Tuning a minibinder against HypA

HypA is a hydrogenase maturation factor, from a family that helps deliver nickel to hydrogenases. Our target comes from Planctomycetota, and the sequence may cover just one domain.

Target: MHEQSLIRALLRQVEQIRIENGGLAVVDIQVEIGPLAGVEPLLLESAYKVVSPEFRMRETHLVVNEVPLTAECPACGTIAVEQTRIVCPQCGQTEVTITAGDEMRLVSVTLQTADERDRPA

Starting 71-residue binder: QFEPPDAFLVDGRLKIDLDFNLNGEPYRAYFKIERVGDEYLVKARVVPADAPDDAPFGEDDLVYRRVREPQ

Co-folded model of the target and the binder:
Amino acid sequence: MHEQSLIRALLRQVEQIRIENGGLAVVDIQVEIGPLAGVEPLLLESAYKVVSPEFRMRETHLVVNEVPLTAECPACGTIAVEQTRIVCPQCGQTEVTITAGDEMRLVSVTLQTADERDRPA
Amino acid sequence: QFEPPDAFLVDGRLKIDLDFNLNGEPYRAYFKIERVGDEYLVKARVVPADAPDDAPFGEDDLVYRRVREPQ
């Protein structure tokens, strides 16, 4: 249920991009999830298969990328942290700020161009 | 300045690079890509999730970014 709600939110956003751009076919969607996002990757992919036909995106490829939990340490800069122990591994301080790995993020959408004459790079 | 999304053409496909949070925050983002000559321009707008689905782009809501060719 939770994963289905996230997929619906994702696909509403992707659908809006598609509509604003002439109804171009969506080729793939890339998302990132981290340890604190509260999302199970395999359940997310299963939810995608259930929900994507509602948006006519059954053929669209969903790519789920897992990312680490990352924080900013005032003394050490950007560092990796464990979700069970939020402390800087370099200096041991606890006053760190989570900067990545606590969310599910939409990171790219790829559309098929309508004009076959558009050059590849 | 606002850091807009990037877009580029790869093998006849238009890849739009984003950074949009799906964590239940009540926002939606609109990205309109327009072909101008041999280039694509990116217009972006972020609205509350409860905004109407058919809200048009206002000029004050648009952010432009030139589509870059891969090197």
């Amino acid at each position: 249920m939770h994963e289905q709600s996230l997929i619906r939110a994702l696909l509403r956003q992707v659908e809006q991009i598609r509509i604003e751009n002439g109804g171009l076919a969506v080729v793939d969607i890339q998302v990132e999830i981290g340890p604190l996002a509260g999302v199970e990757p395999l359940l997310l992919e299963s939810a995608y298969k259930v929900v994507s036909p509602e948006f006519r995106m059954r053929e669209t490829h969903l790519v789920v990328n897992e990312v680490p939990l990352t924080a900013e340490c005032p003394a050490c800069g950007t560092i990796a942290v464990e979700q069970t122990r939020i402390v800087c591994p370099q200096c041991g301080q606890t006053e760190v700020t989570i900067t990545a790995g606590d969310e599910m993020r939409l990171v790219s959408v790829t559309l098929q161009t309508a004009d076959e004459r558009d050059r590849p790079a | 300045q606002f850091e807009p999304p990037d877009a580029f053409l790869v093998d006849g496909r238009l890849k739009i690079d984003l950074d949009f949070n799906l964590n239940g925050e009540p926002y939606r983002a609109y990205f309109k890509i327009e072909r101008v000559g041999d280039e694509y321009l990116v217009k972006a707008r972020v609205v509350p999730a409860d905004a109407p689905d058919d809200a048009p782009f206002g000029e004050d809501d648009l952010v432009y970014r030139r589509v870059r060719e891969p090197q």

The site includes a target strand from Glu103 to Leu111, a helix bearing Leu10, Gln13, Ile17 and Glu20, and a loop containing Asp115, Arg117 and Asp118. All structures and binding effects here are model predictions, so experiments might disagree. Each round makes swaps in the current lead, the best binder so far.

How do L9E, L18I and D53L affect recognition of the target? Predicted recognition suffers. The binder's Leu9 rests against target Asp118, and its Leu18 against target Leu106, while its Asp53 hardly makes contact. Glutamate beside Asp118 could be repelled, but the variant has no reliable pose to check.

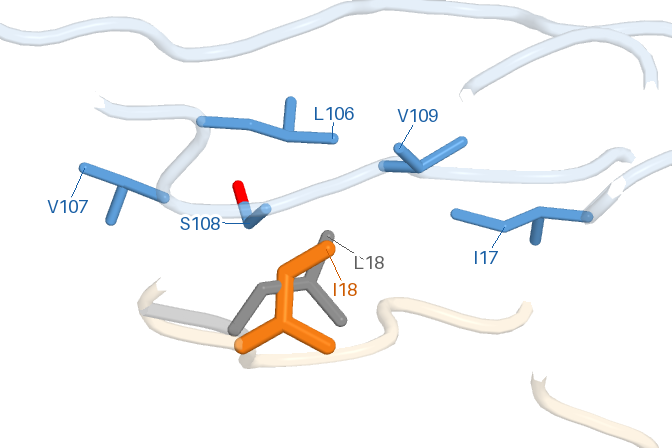
L18I near target Leu106 and Val107, with the old side chain gray, the new one orange and target residues blue. Throughout, dashed lines are the polar contacts of just the one model drawn; some don't hold up in repeat predictions, and the text doesn't count them.

True or false: K15E and R28Q cost the binder some binding? True, the predicted loss is large, with no dependable pose. Both original side chains only graze the target, so contacts don't explain it.

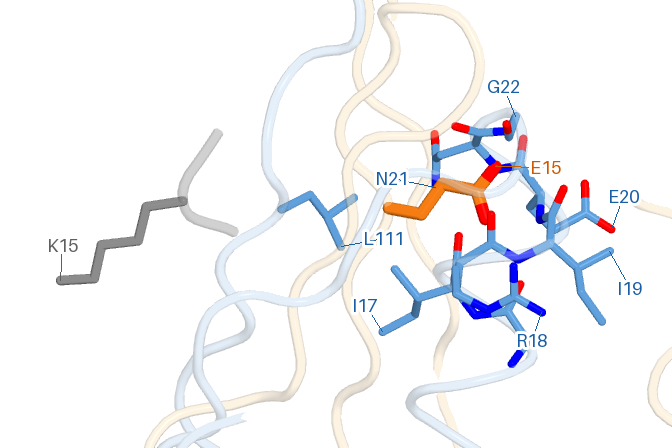
K15E, laid onto the earlier pose, with target Ile17, Arg18 and Glu20.

Are A29L and Y30R bad news for binding? No, the prediction is good news. On the binder's third strand, position 29 keeps its backbone hydrogen bond to target Gln13. Position 30 trades packing against target Gln16 and Glu20 for a salt bridge with Glu20, so positive charge plausibly suits this spot. The pair becomes the current lead.

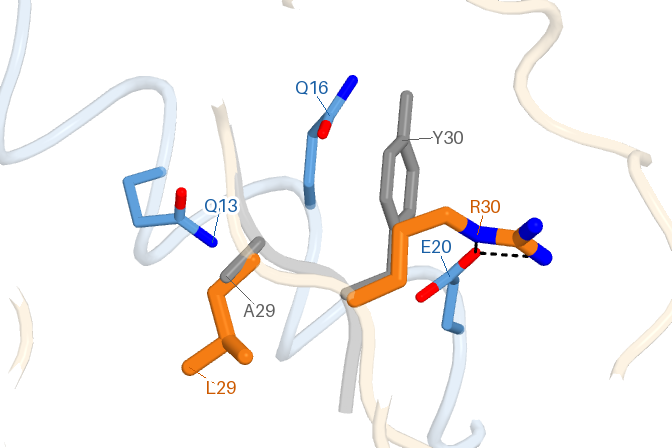
Y30R and A29L with target Gln13, Gln16 and Glu20.

Are I16P and I33M harmful or helpful? Very harmful, the model suggests, and no clear pose emerges. The binder's Ile16 pairs backbone to backbone with target Val109, and its Ile33 backbone bonds to target Asn21. Proline lacks an amide hydrogen and fits strands poorly, making it the likelier culprit.

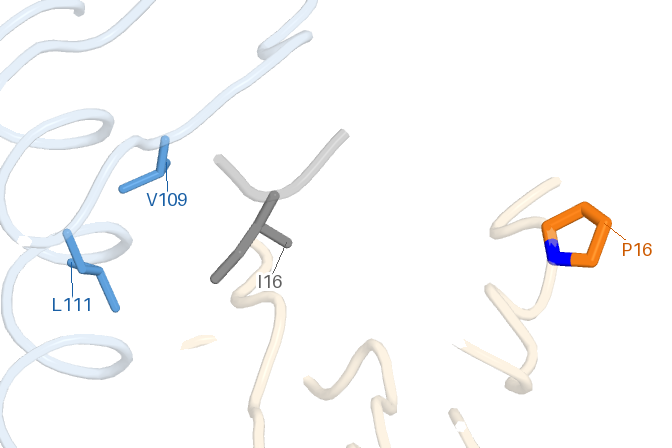
I16P, overlaid on the earlier pose, with target Val109 and Leu111.

What do L9T, D11E and R13Y do to recognition? It falls sharply in the prediction, leaving no trustworthy pose. The binder's Asp11 is peripheral, but its Leu9 touches target Asp118 and its Arg13 lies across target Val27 and Thr110. A rigid ring may substitute poorly for that flexible chain.

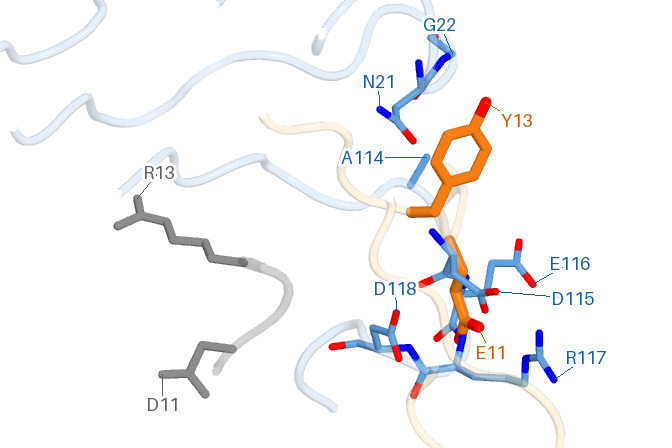
R13Y and D11E, placed on the earlier pose, with target Asn21 and Ala114 through Asp118.

Is it true that L9V, D19E and L29K cost binding? Yes, a great deal is predicted to go. The swaps shorten binder Leu9, lengthen the acid that pairs with target Arg105, and add charge beside target Gln13. With no settled pose, the blame can't be divided.

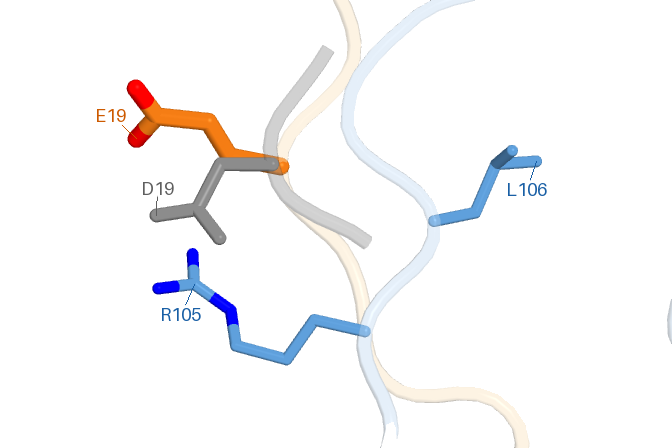
D19E with target Arg105 and Leu106.

Do R13V, L29Y and G37E spell bad news? Yes, very bad for predicted binding, and the pose is uncertain. Valine may be too short to replace binder Arg13 against target Val27 and Thr110. The other swaps enlarge residues whose backbones bond to target Gln13 and Arg117.

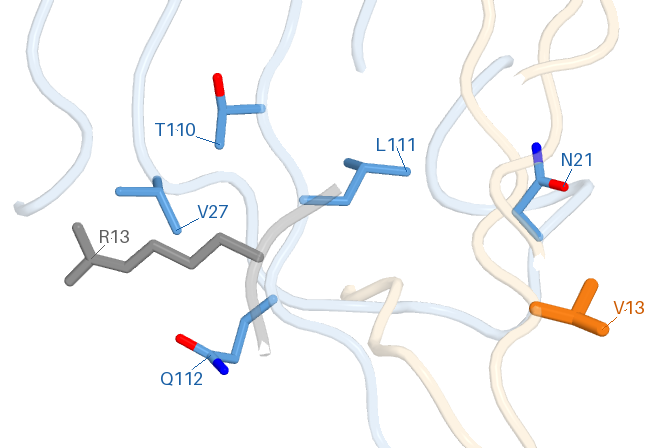
R13V, laid onto the earlier pose, with target Val27, Thr110 and Gln112.

Do R13N and K32M hurt or help? They hurt badly in the model, which finds no convincing pose. Binder position 13 again loses length and charge, and methionine cannot make the hydrogen bond that binder Lys32 donates to the backbone of target Glu20.

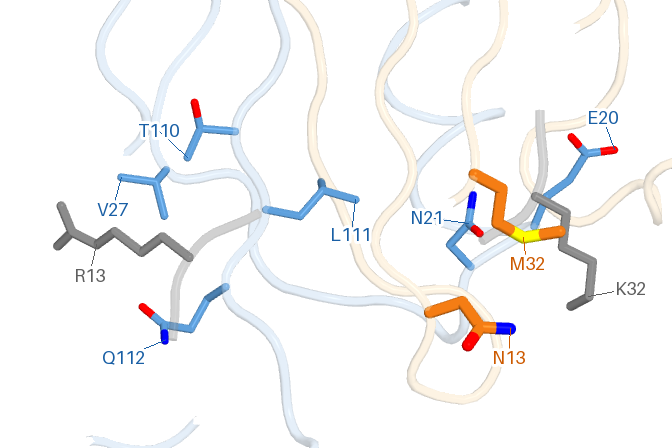
R13N and K32M, overlaid on the earlier pose, with target Glu20, Val27 and Thr110.

How does recognition respond to G12L and L18F? Predicted recognition drops steeply, with no reliable pose. The binder's Gly12 makes backbone bonds to target Gln112, Thr113 and Asp118, in a loop that may have no room for a side chain. Phenylalanine could also crowd target Leu106 and Val107.

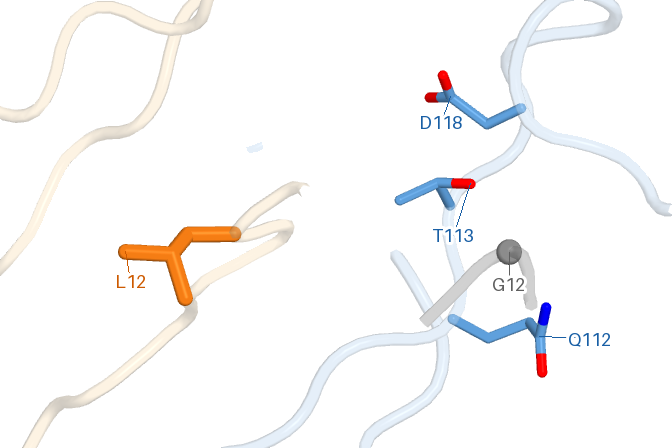
G12L, placed on the earlier pose, with target Gln112, Thr113 and Asp118.

True or false: D17H, D19S and N21P weaken binding? False, predicted binding improves. The binder's Ser19 replaces a salt bridge to target Arg105 with hydrogen bonds. Its Pro21 leans on that same arginine, giving up asparagine's contacts with target Glu103, while its His17 stays marginal. Proline may steady this loop, though no swap is tested alone. All three carry forward.

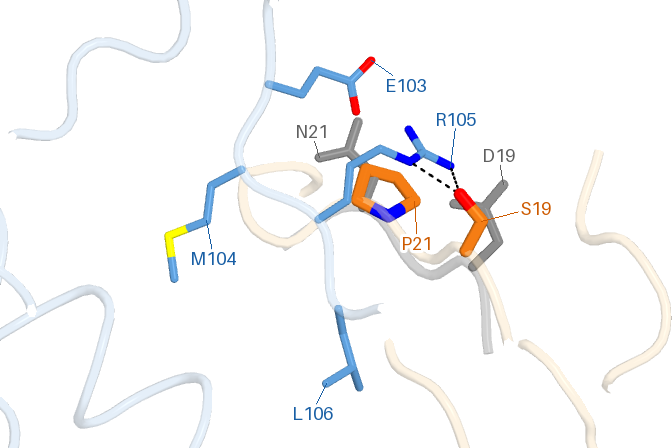
N21P and D19S with target Glu103 through Leu106.

Are I16H and G37Y bad news for the binder? Yes, predicted binding is much weaker. The binder's His16 keeps the pairing with target Val109, adds hydrogen bonds and touches target Leu111, while its Tyr37 only brushes target Arg117. Those contacts don't explain the drop, though a polar ring may sit poorly among greasy neighbors.

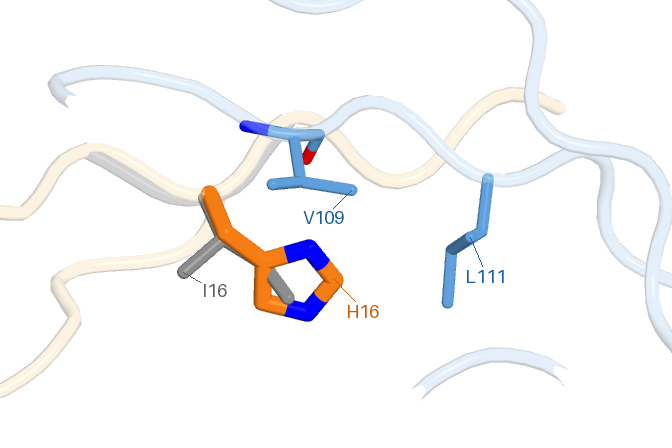
I16H with target Val109 and Leu111.

Are L29H, R30Q and Y40D a hindrance or a help? A major hindrance, according to the model, and no firm pose remains. Binder position 29 turns polar, and glutamine at 30 cannot form the salt bridge with target Glu20. Binder Tyr40, which touches target Thr113 and hydrogen-bonds to Asp118, becomes an acid that could repel the latter.

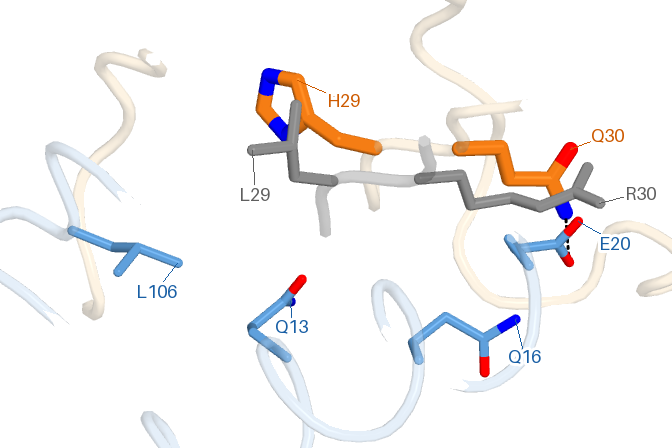
L29H and R30Q with target Gln13, Gln16 and Glu20.

What happens to recognition with F31M and K32N? It is predicted to improve. The binder's Met31 keeps phenylalanine's contacts with target Ile17 and Asn21 and adds a backbone bond to Glu20. Its Asn32 still bonds to the Glu20 backbone. Binder Leu14 and Ile16 now nestle against target Leu111, so flexible methionine may let the surfaces settle closer. This is the new current lead.

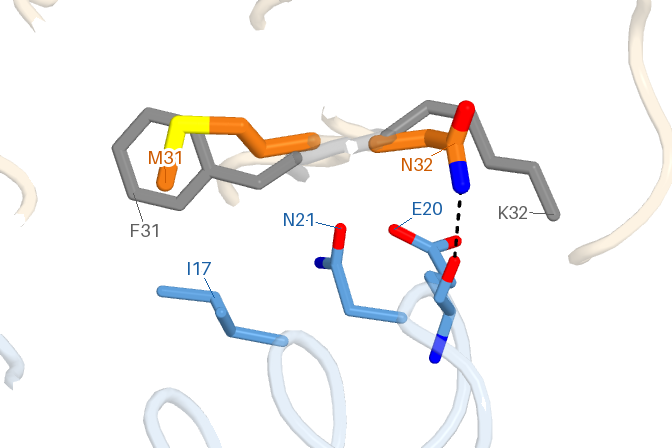
F31M and K32N with target Ile17, Glu20 and Asn21.

Would R30L, N32K and Y40W cost some binding? Yes, binding is lost in the prediction. The binder's Leu30 forfeits the salt bridge to target Glu20, a likely cause, although its Lys32 keeps the bond to that residue's backbone. Binder Trp40 reaches target Thr113, but Leu14 and Ile16 lose their packing on target Leu111.

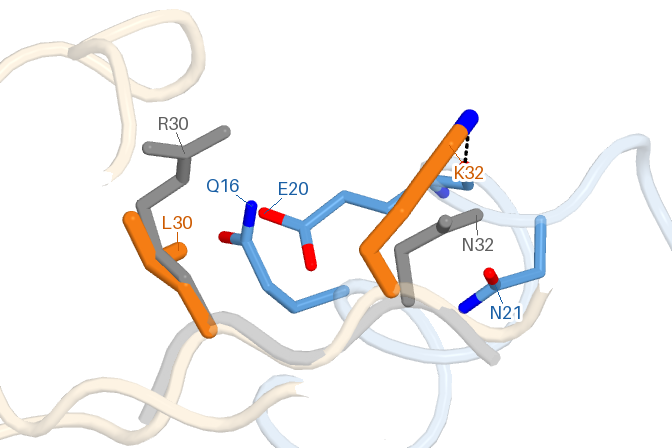
R30L and N32K with target Gln16, Glu20 and Asn21.

Are I16F, F20K and R28H unwelcome news? Yes, predicted binding declines. The binder's Phe16 reaches further, to target Ile17 and Asn21, and its Lys20 retains the contacts with target Gln13 and Leu106. Its His28 merely touches target Gln16, where arginine made a hydrogen bond. That lost bond, or a charge near Leu106, may outweigh the extra packing.

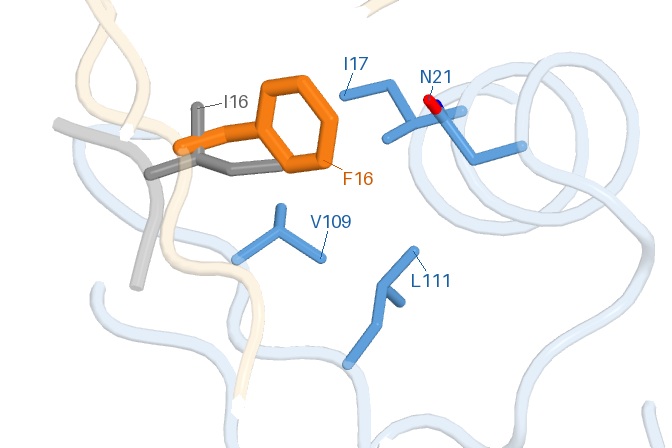
I16F with target Ile17, Asn21, Val109 and Leu111.

Are R13K, L18I and Y40W harmful or helpful? Harmful, the model indicates. The binder's Lys13 preserves the packing on target Val27 and Thr110, and its Trp40 is as marginal as the tyrosine. Its Ile18 loses touch with target Ser108, and its Leu14 with target Leu111. Isoleucine's branching near the backbone may fit less well.

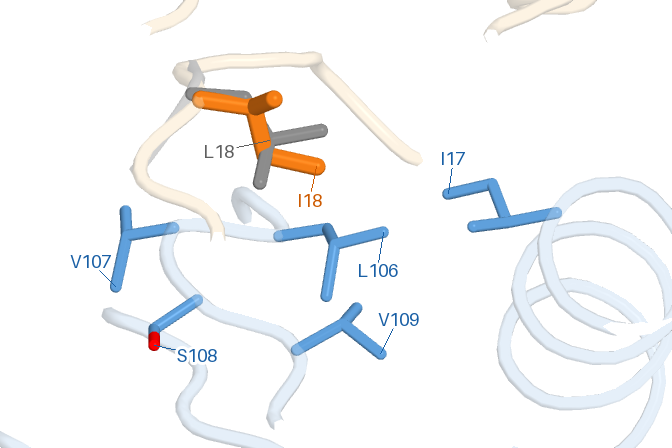
L18I with target Leu106, Val107 and Ser108.

How do R13K, K15A and R35H affect recognition? Predicted recognition improves, and the pose shifts. The binder's Lys13 adds target Gln112 to its contacts, while its Ala15 remains peripheral. His35 gives up the binder's salt bridges from that position to target Asp115 and Asp118, but also relieves a like-charge encounter with Arg117. Binder Phe20, Pro21 and Leu29 gain packing on target Leu106, Glu103 and Ile17, respectively. Since R13K also appears in a losing variant, the gain may depend on its companions. All three are kept.

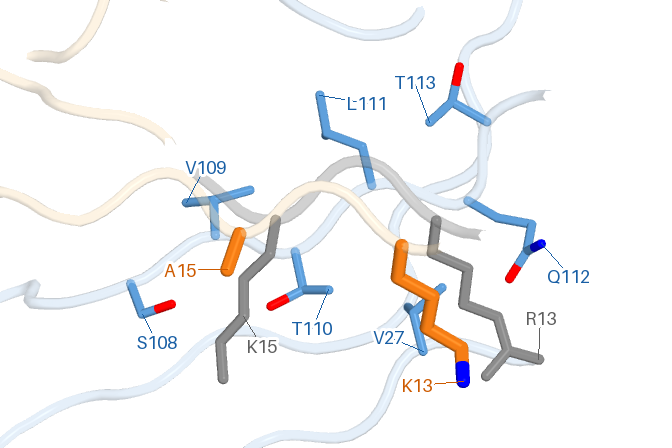
R13K and K15A with target Val27 and Ser108 through Thr113.

That variant is the overall best, predicted to bind far better than the start and with a confidently modelled interface. It carries R13K, K15A, D17H, D19S, N21P, A29L, Y30R, F31M, K32N and R35H.

Final binder: QFEPPDAFLVDGKLAIHLSFPLNGEPYRLRMNIEHVGDEYLVKARVVPADAPDDAPFGEDDLVYRRVREPQ

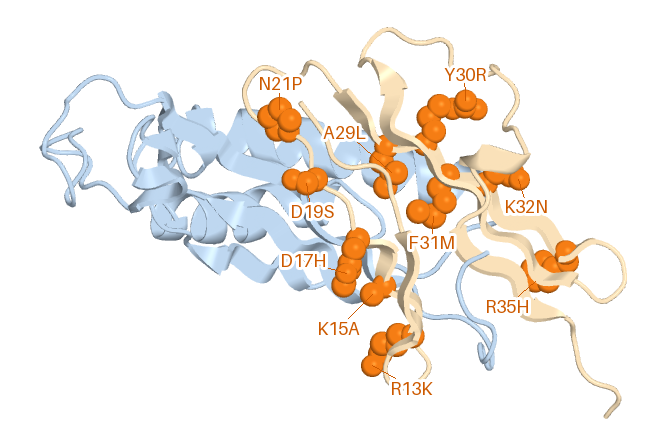
The final complex, with the target pale blue, the binder pale orange and side chains that differ from the start as orange spheres.

So what does HypA want? The predictions favor backbone pairing along its strand, with binder Leu14, Ile16, Leu18, Phe20 and Leu22 meeting target Leu111, Val109, Val107, Leu106 and Met104, respectively. They favor keeping those binder side chains hydrophobic, with a long, flexible, positive residue at 13 across target Val27 and Thr110, and serine at 19 and proline at 21 near target Arg105 and Glu103.

Against the target's helix, they favor binder Leu29 and Met31 on Ile17, with backbone bonds from binder positions 29, 31 and 33 to target Gln13 and Asn21. Arginine at binder position 30 and asparagine at 32 also belong to the best design, though their earlier bonds to target Glu20 are not evident in its shifted pose.

The predictions discourage replacing binder Gly12, Ile16 or Leu18, putting short or aromatic residues at 13, putting polar ones at 29, and removing the charge at 30. Because every swap is tested alongside others, these preferences are inferences about combinations.